Our target is a signal transduction histidine kinase dimerisation/phosphoacceptor domain-containing protein from an Acidobacteriota bacterium: MGTRDSSGGVNGGCSADFGEILRHEVNNPLTGILGNAEMLLAKRDYLPASAIERLETIAHLAVRLRETVRRLSSALELRLAG

The starting antibody Fv has a heavy chain (HC) and a light chain (LC), each numbered sequentially: VH: QVQLVQSGAEVKKPGSSVKVSCKASGGSSSSDYLSWVRQAPGQGLEWMGGIDLDFGVANYAQKFQGRVTITADESTSTAYMELSSLRSEDTAVYYCARWKLREYSYTLDYWGRGTLVTVSS VL: DIQMTQSPSTLSASVGDRVTITCRASEGILFFLAWYQQKPGKAPKLLIYKADYLLSGVPSRFSGSRSGTEFTLTISSLQPDDFATYYCQQEFSDPLTFGGGTKVEIK

Predicted starting complex, target first:
Amino acid sequence: MGTRDSSGGVNGGCSADFGEILRHEVNNPLTGILGNAEMLLAKRDYLPASAIERLETIAHLAVRLRETVRRLSSALELRLAG
Amino acid sequence: QVQLVQSGAEVKKPGSSVKVSCKASGGSSSSDYLSWVRQAPGQGLEWMGGIDLDFGVANYAQKFQGRVTITADESTSTAYMELSSLRSEDTAVYYCARWKLREYSYTLDYWGRGTLVTVSS
Amino acid sequence: DIQMTQSPSTLSASVGDRVTITCRASEGILFFLAWYQQKPGKAPKLLIYKADYLLSGVPSRFSGSRSGTEFTLTISSLQPDDFATYYCQQEFSDPLTFGGGTKVEIK
């Protein structure tokens, strides 16, 4: 797993940031998914009921995944620290 | 129909620990999330934490971080909440509640009857 | 943490009255809000999920609505069985915080 760190340092042996990287790399697209679902749901008067239900399901799954990643990253950080 | 059966009432001294159990009877048909919620006498509901039963990973409210441990035993369909370093303000009814993650279909919600934990000197 | 400010804390009403209870989230939670009813000595009972979806078996006099970060539970015509304490809960982000509750009492 190579890194292209713009902060200038490459340290191949450092895993201290893995939980943070996991959260950032997964949560950024999840925020985008939630934002797009919210934008479409704001126009629900122009959507069929089935589309509304799918968008609500997409938003729900995105929130579920975000919280799962938060819990997993915390559990991994404890294992690596101990 | 799933029922959540909690362990019986407990009386504890300050500084000790309590472990409350919550057993699902009637089986579980899908993955879900189990929460622990407490209610002090005359007070509102307070979320303490929960556990994702598929991954076995728990999370906690910051207020309880370091004092609460939530676990689950899949073989017995039982979840546990252990609260340590008990104080008198931990006197409360402790509920377990199971919430299915919502999808397209109708979602069921189940609560245990509660477990009274009294902390007295 | 997301704070849920519920109002009023106590509400006196008569059978037949229209009752409105409000929760305001301290930040955006989309539609991730549930409403619960609790009677003395009993566990809470889910009434409404996803802000405005009525759980099967709950009487149609109950309804929920959302405007931005403000959520409302309405009982269109209060019945004797509805005297209870009501709580909102956000389900958007851990910790899954509850509102402070609204006790609906007989006038």

Every structure and binding effect here is a computed prediction and may be mistaken.

The first trial changes Y to G at HC position 104 and F to W at LC position 31. Carrying both, the binder is predicted to be about unchanged in binding. HC Y104 only grazes the target, so glycine gives up little. LC W31 rests on the target's L41, E56 and A59 just as phenylalanine does, suggesting room for a larger ring. We keep the start as our working design.

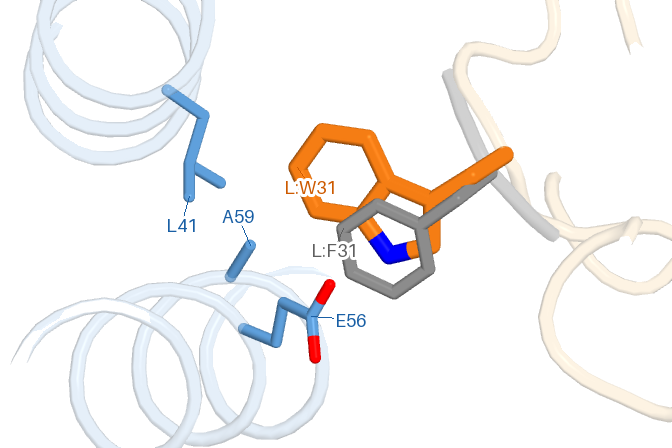
F to W at LC position 31 beside target L41, E56 and A59, with the old side chain gray, the new one orange and target residues blue. Throughout, dashed lines are the polar contacts of just the one model drawn; some don't hold up in repeat predictions, and the text doesn't count them.

Next we try L to Y at HC position 101 and F to T at LC position 32. This variant is a worse predicted binder than the working design, and cannot be placed reliably. HC L101 is marginal, but LC F32 covers target A59, H60 and V63, a surface that little threonine probably cannot fill.

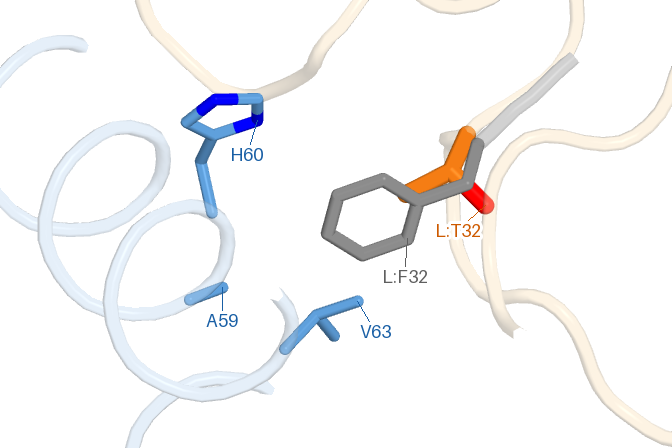
F to T at LC position 32, overlaid on the earlier pose, with target A59, H60 and V63.

Now take three LC substitutions: L to K at position 30, F to G at 32 and F to Y at 92. The computed effect is unfavorable, and the pose uncertain. All three original residues pack against the target: L30 on its E38, F92 on its V63 and R66. Stripping away the LC F32 ring is a plausible cause, though not an isolated one.

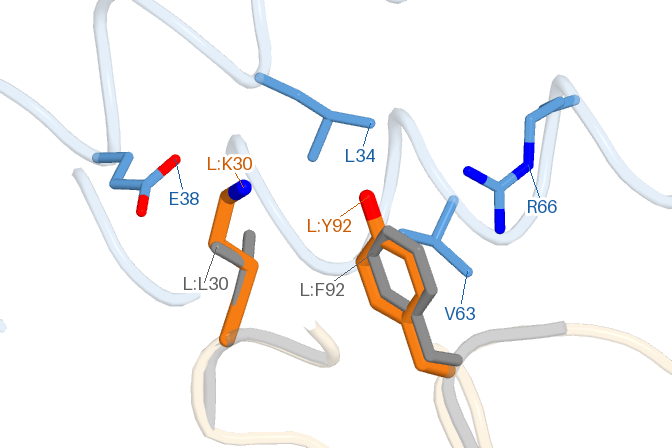
L to K at LC position 30 and F to Y at 92, overlaid on the earlier pose, with target L34, E38, V63 and R66.

For Y to I at HC position 104 with F to Y at LC position 31, the prediction is worse binding. No dependable pose emerges. Tyrosine may bring a polar hydroxyl into the greasy patch around target L41, but the HC change could also matter.

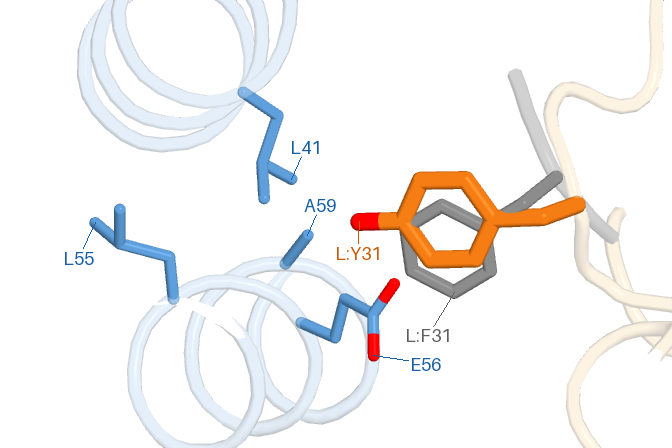
F to Y at LC position 31, with target L41, L55, E56 and A59.

L to Q at HC position 101, E to Y at HC 103 and K to Y at LC 50 together appear detrimental to predicted binding. The placement becomes doubtful. Both original HC residues merely brush the target, so suspicion falls on LC K50, whose salt bridge to target E56 tyrosine cannot make.

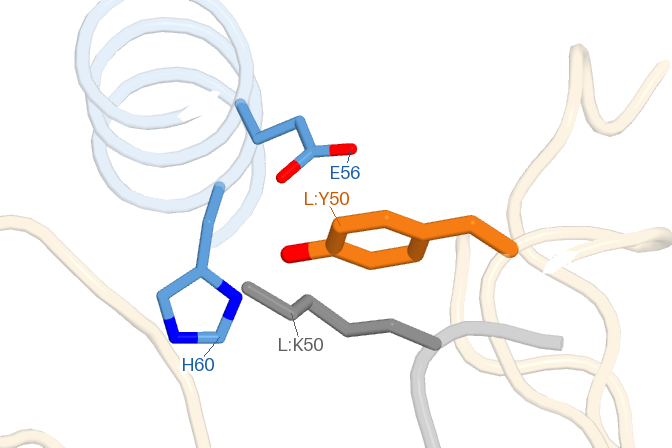
K to Y at LC position 50, with target E56 and H60.

Carrying only S to D at LC position 93, the binder is predicted to be impaired. Serine hydrogen-bonds to target R70, and aspartate might seem a natural partner for an arginine. Without a trustworthy pose, the contacts offer no explanation.

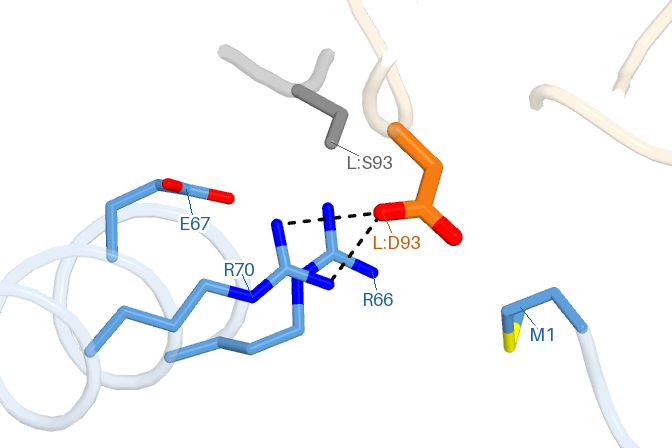
S to D at LC position 93, with target M1, R66, E67 and R70.

With Y to L at HC position 33, L to S at HC 101 and S to K at LC 93, we get about as good a predicted binder as the working design. HC 33 loosens its hold on target R71, HC 101 loses its faint contacts, and LC 93 drops its hydrogen bond. LC F92 also stops packing on target R66. These contacts seem dispensable here, but with no gain, we stay put.

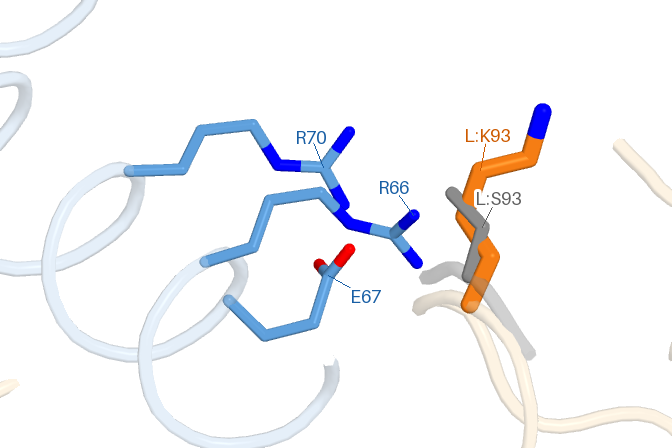
S to K at LC position 93, with target R66, E67 and R70.

Then come S to D at HC position 31, R to F at HC 102 and K to R at LC 50. The modelled effect is unfavorable, with no settled pose. The original HC residues contribute little contact. Arginine preserves the charge facing target E56, so its shape may fit poorly, or the HC changes may disturb their loops.

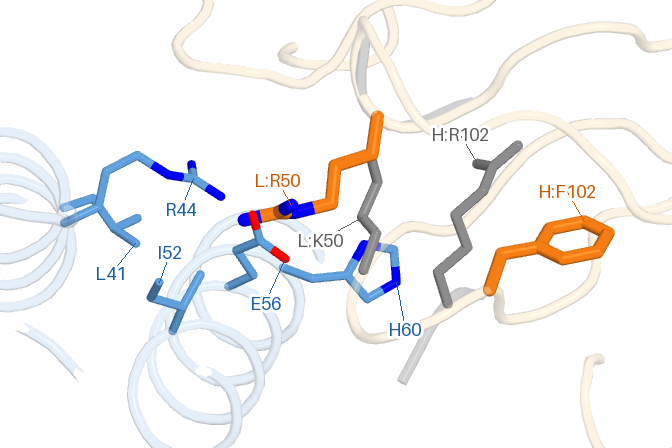
K to R at LC position 50 and R to F at HC 102, overlaid on the earlier pose, with target L41, R44, I52, E56 and H60.

Consider Y to E at HC position 106, L to M at LC 30 and S to D at LC 93. The computed verdict is better, and this becomes the working design. Flexible LC M30 reaches target L34 and A37 as well as E38. LC D93 forms salt bridges with target R66 and R70, despite lying near E67. HC 106 makes no lasting contact either way, while HC N59 stops packing on target R71, and LC F92 on target R66. The same aspartate hurt the prediction alone, so its value apparently depends on its company.

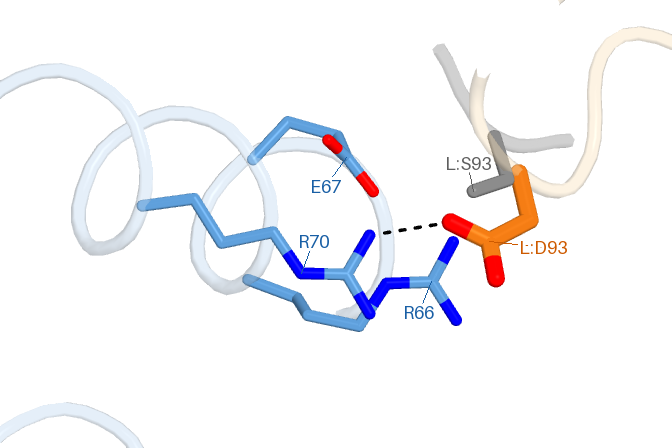
S to D at LC position 93, with target R66, E67 and R70.

V to R at HC position 57, S to A at HC 105 and F to W at LC 92 appear severely detrimental to predicted binding. No convincing complex forms in the model. HC V57 lies against target R71 and A75, where arginine would meet a like charge. Tryptophan could also crowd the place LC F92 occupies against target L34 and V63.

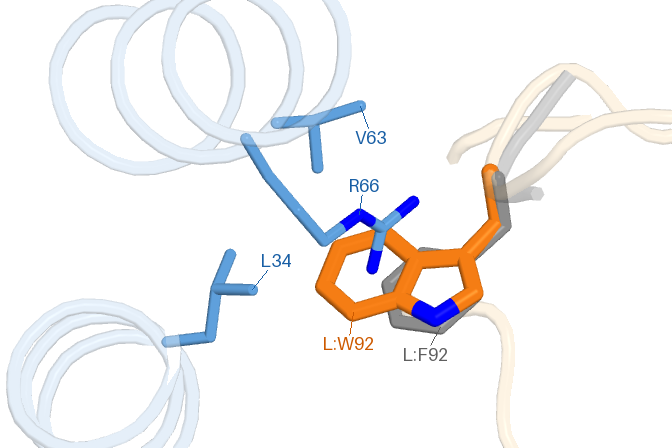
F to W at LC position 92, overlaid on the earlier pose, with target L34, V63 and R66.

Carrying V to E at HC position 57, F to Y at LC 32 and D to E at LC 52, the binder is predicted to be greatly impaired. Its position is unresolved. LC D52 only skims target R44, but the other substitutions add polarity at two packing sites. Perhaps HC 57 needs a nonpolar surface more than either charge.

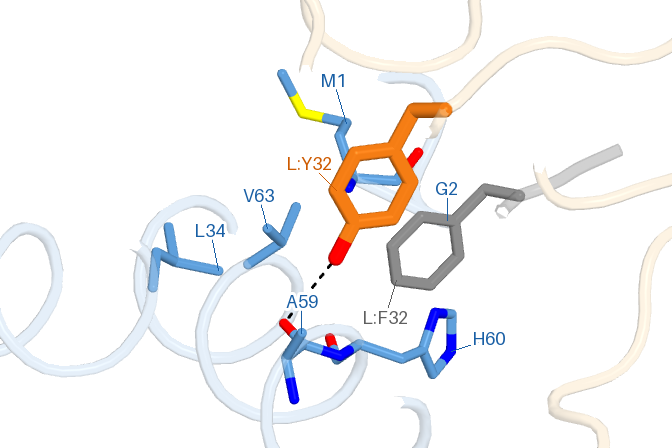
F to Y at LC position 32, with target M1, G2, L34, A59, H60 and V63.

F to Y at LC position 31, now alone, gives a far worse predicted binder than the working design. One added hydroxyl is enough to leave the pose in doubt. Since tryptophan was tolerated earlier, bulk seems a less likely problem than burying that hydroxyl near target L41 and A59.

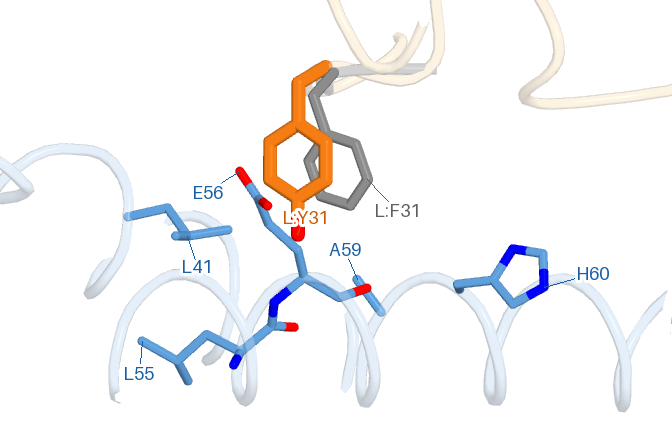
F to Y at LC position 31, overlaid on the earlier pose, with target L41, L55, E56, A59 and H60.

We turn to Y to K at HC position 104, E to Q at HC 106 and M to F at LC 30. The predicted effect is unfavorable, although HC Q106 gains packing and a hydrogen bond with target H60. HC 104 stays peripheral, and LC F30 trades target A37 for G35. A rigid ring may follow this helix less well than methionine, but the contacts don't settle it.

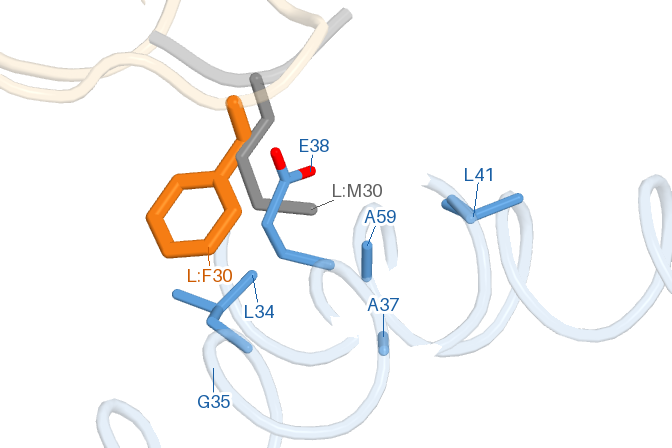
M to F at LC position 30, with target L34, G35, A37, E38, L41 and A59.

For V to L at HC position 57 alone, the prediction is better, and we carry it forward. Leucine keeps the packing on target R71 and reaches L72 in place of A75. HC F55 leaves target L72, while HC N59 returns to target R71. The longer nonpolar side chain probably fits this spot more snugly.

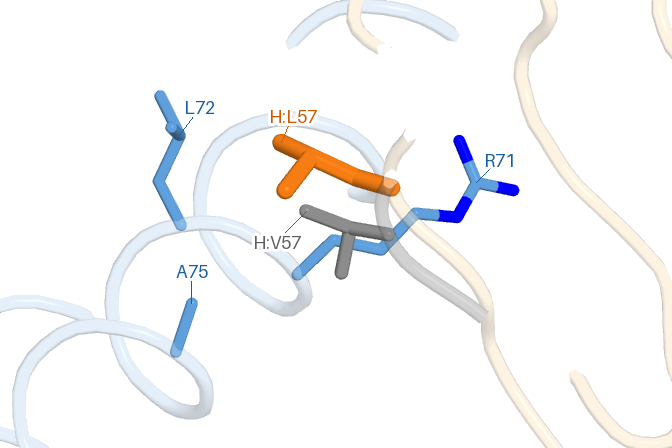
V to L at HC position 57, with target R71, L72 and A75.

S to T at HC position 105, D to S at LC 94 and L to Y at LC 96 appear beneficial to predicted binding, and all join the working design. LC D94 sat near the like charge of target E67; now LC S94 and Y96 both hydrogen-bond to that glutamate. HC T105 lightly touches target H60, HC Y104 packs on target T57, and HC E106 engages target H60 and forms a salt bridge with R64. Replacing repulsion with hydrogen bonds plausibly helps, though the credit is shared.

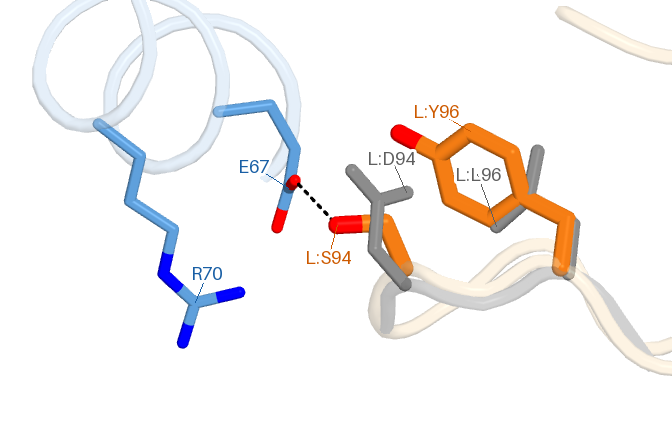
D to S at LC position 94 and L to Y at 96, with target E67 and R70.

Carrying Y to D at HC position 33 and Y to G at HC 104, the binder is predicted to improve, so we keep both. HC 33 exchanges packing on target R71 for a salt bridge, as HC D52 loses its own. Glycine gives up packing on target T57, perhaps letting the loop settle, since HC T105 now packs on target H60. HC N59 gains hydrogen bonds to target E67 and R71, while LC M30 loses a contact with target A59.

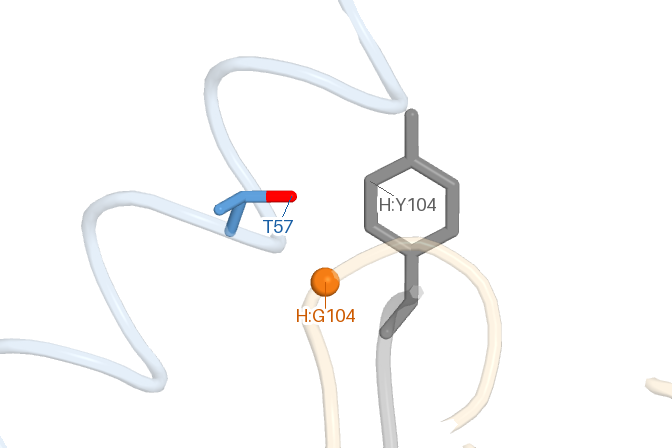
Y to G at HC position 104, with the old binder overlaid on the new pose beside target T57.

That gives our best design, predicted to bind far better than the start, with a confidently modelled interface: VH: QVQLVQSGAEVKKPGSSVKVSCKASGGSSSSDDLSWVRQAPGQGLEWMGGIDLDFGLANYAQKFQGRVTITADESTSTAYMELSSLRSEDTAVYYCARWKLREGTETLDYWGRGTLVTVSS VL: DIQMTQSPSTLSASVGDRVTITCRASEGIMFFLAWYQQKPGKAPKLLIYKADYLLSGVPSRFSGSRSGTEFTLTISSLQPDDFATYYCQQEFDSPYTFGGGTKVEIK

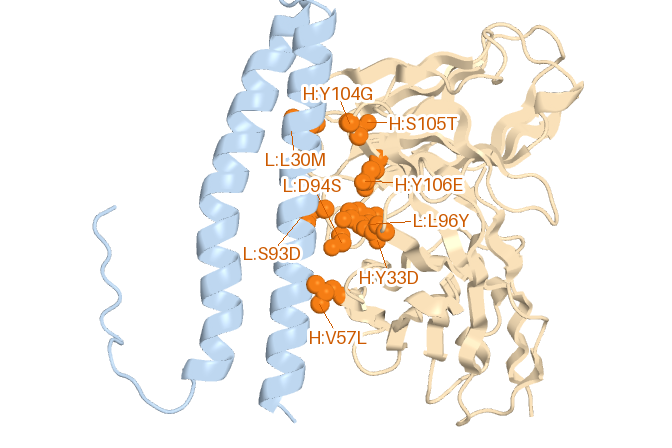
The final complex, with the target pale blue, the binder pale orange and side chains that differ from the start as orange spheres.

So what does this target want? The predictions favor nonpolar packing along its helices: phenylalanines at LC 31, 32 and 92 and methionine at LC 30 over target L34, A37, L41, A59 and V63, plus leucine at HC 57 against target R71 and L72.

Around that packing, they favor matched polar partners. Acids at HC 33, HC 106 and, in the right company, LC 93 meet the target's arginines. LC K50 and Y53 hold target E56, while neutral donors at HC 59, LC 94 and LC 96 serve target E67.

The clearest thing to avoid is tyrosine at LC 31. On evidence from combined substitutions, the predictions also discourage replacing LC F32, F92 or K50, putting a charge at HC 57, or leaving an acid at LC 94 beside target E67.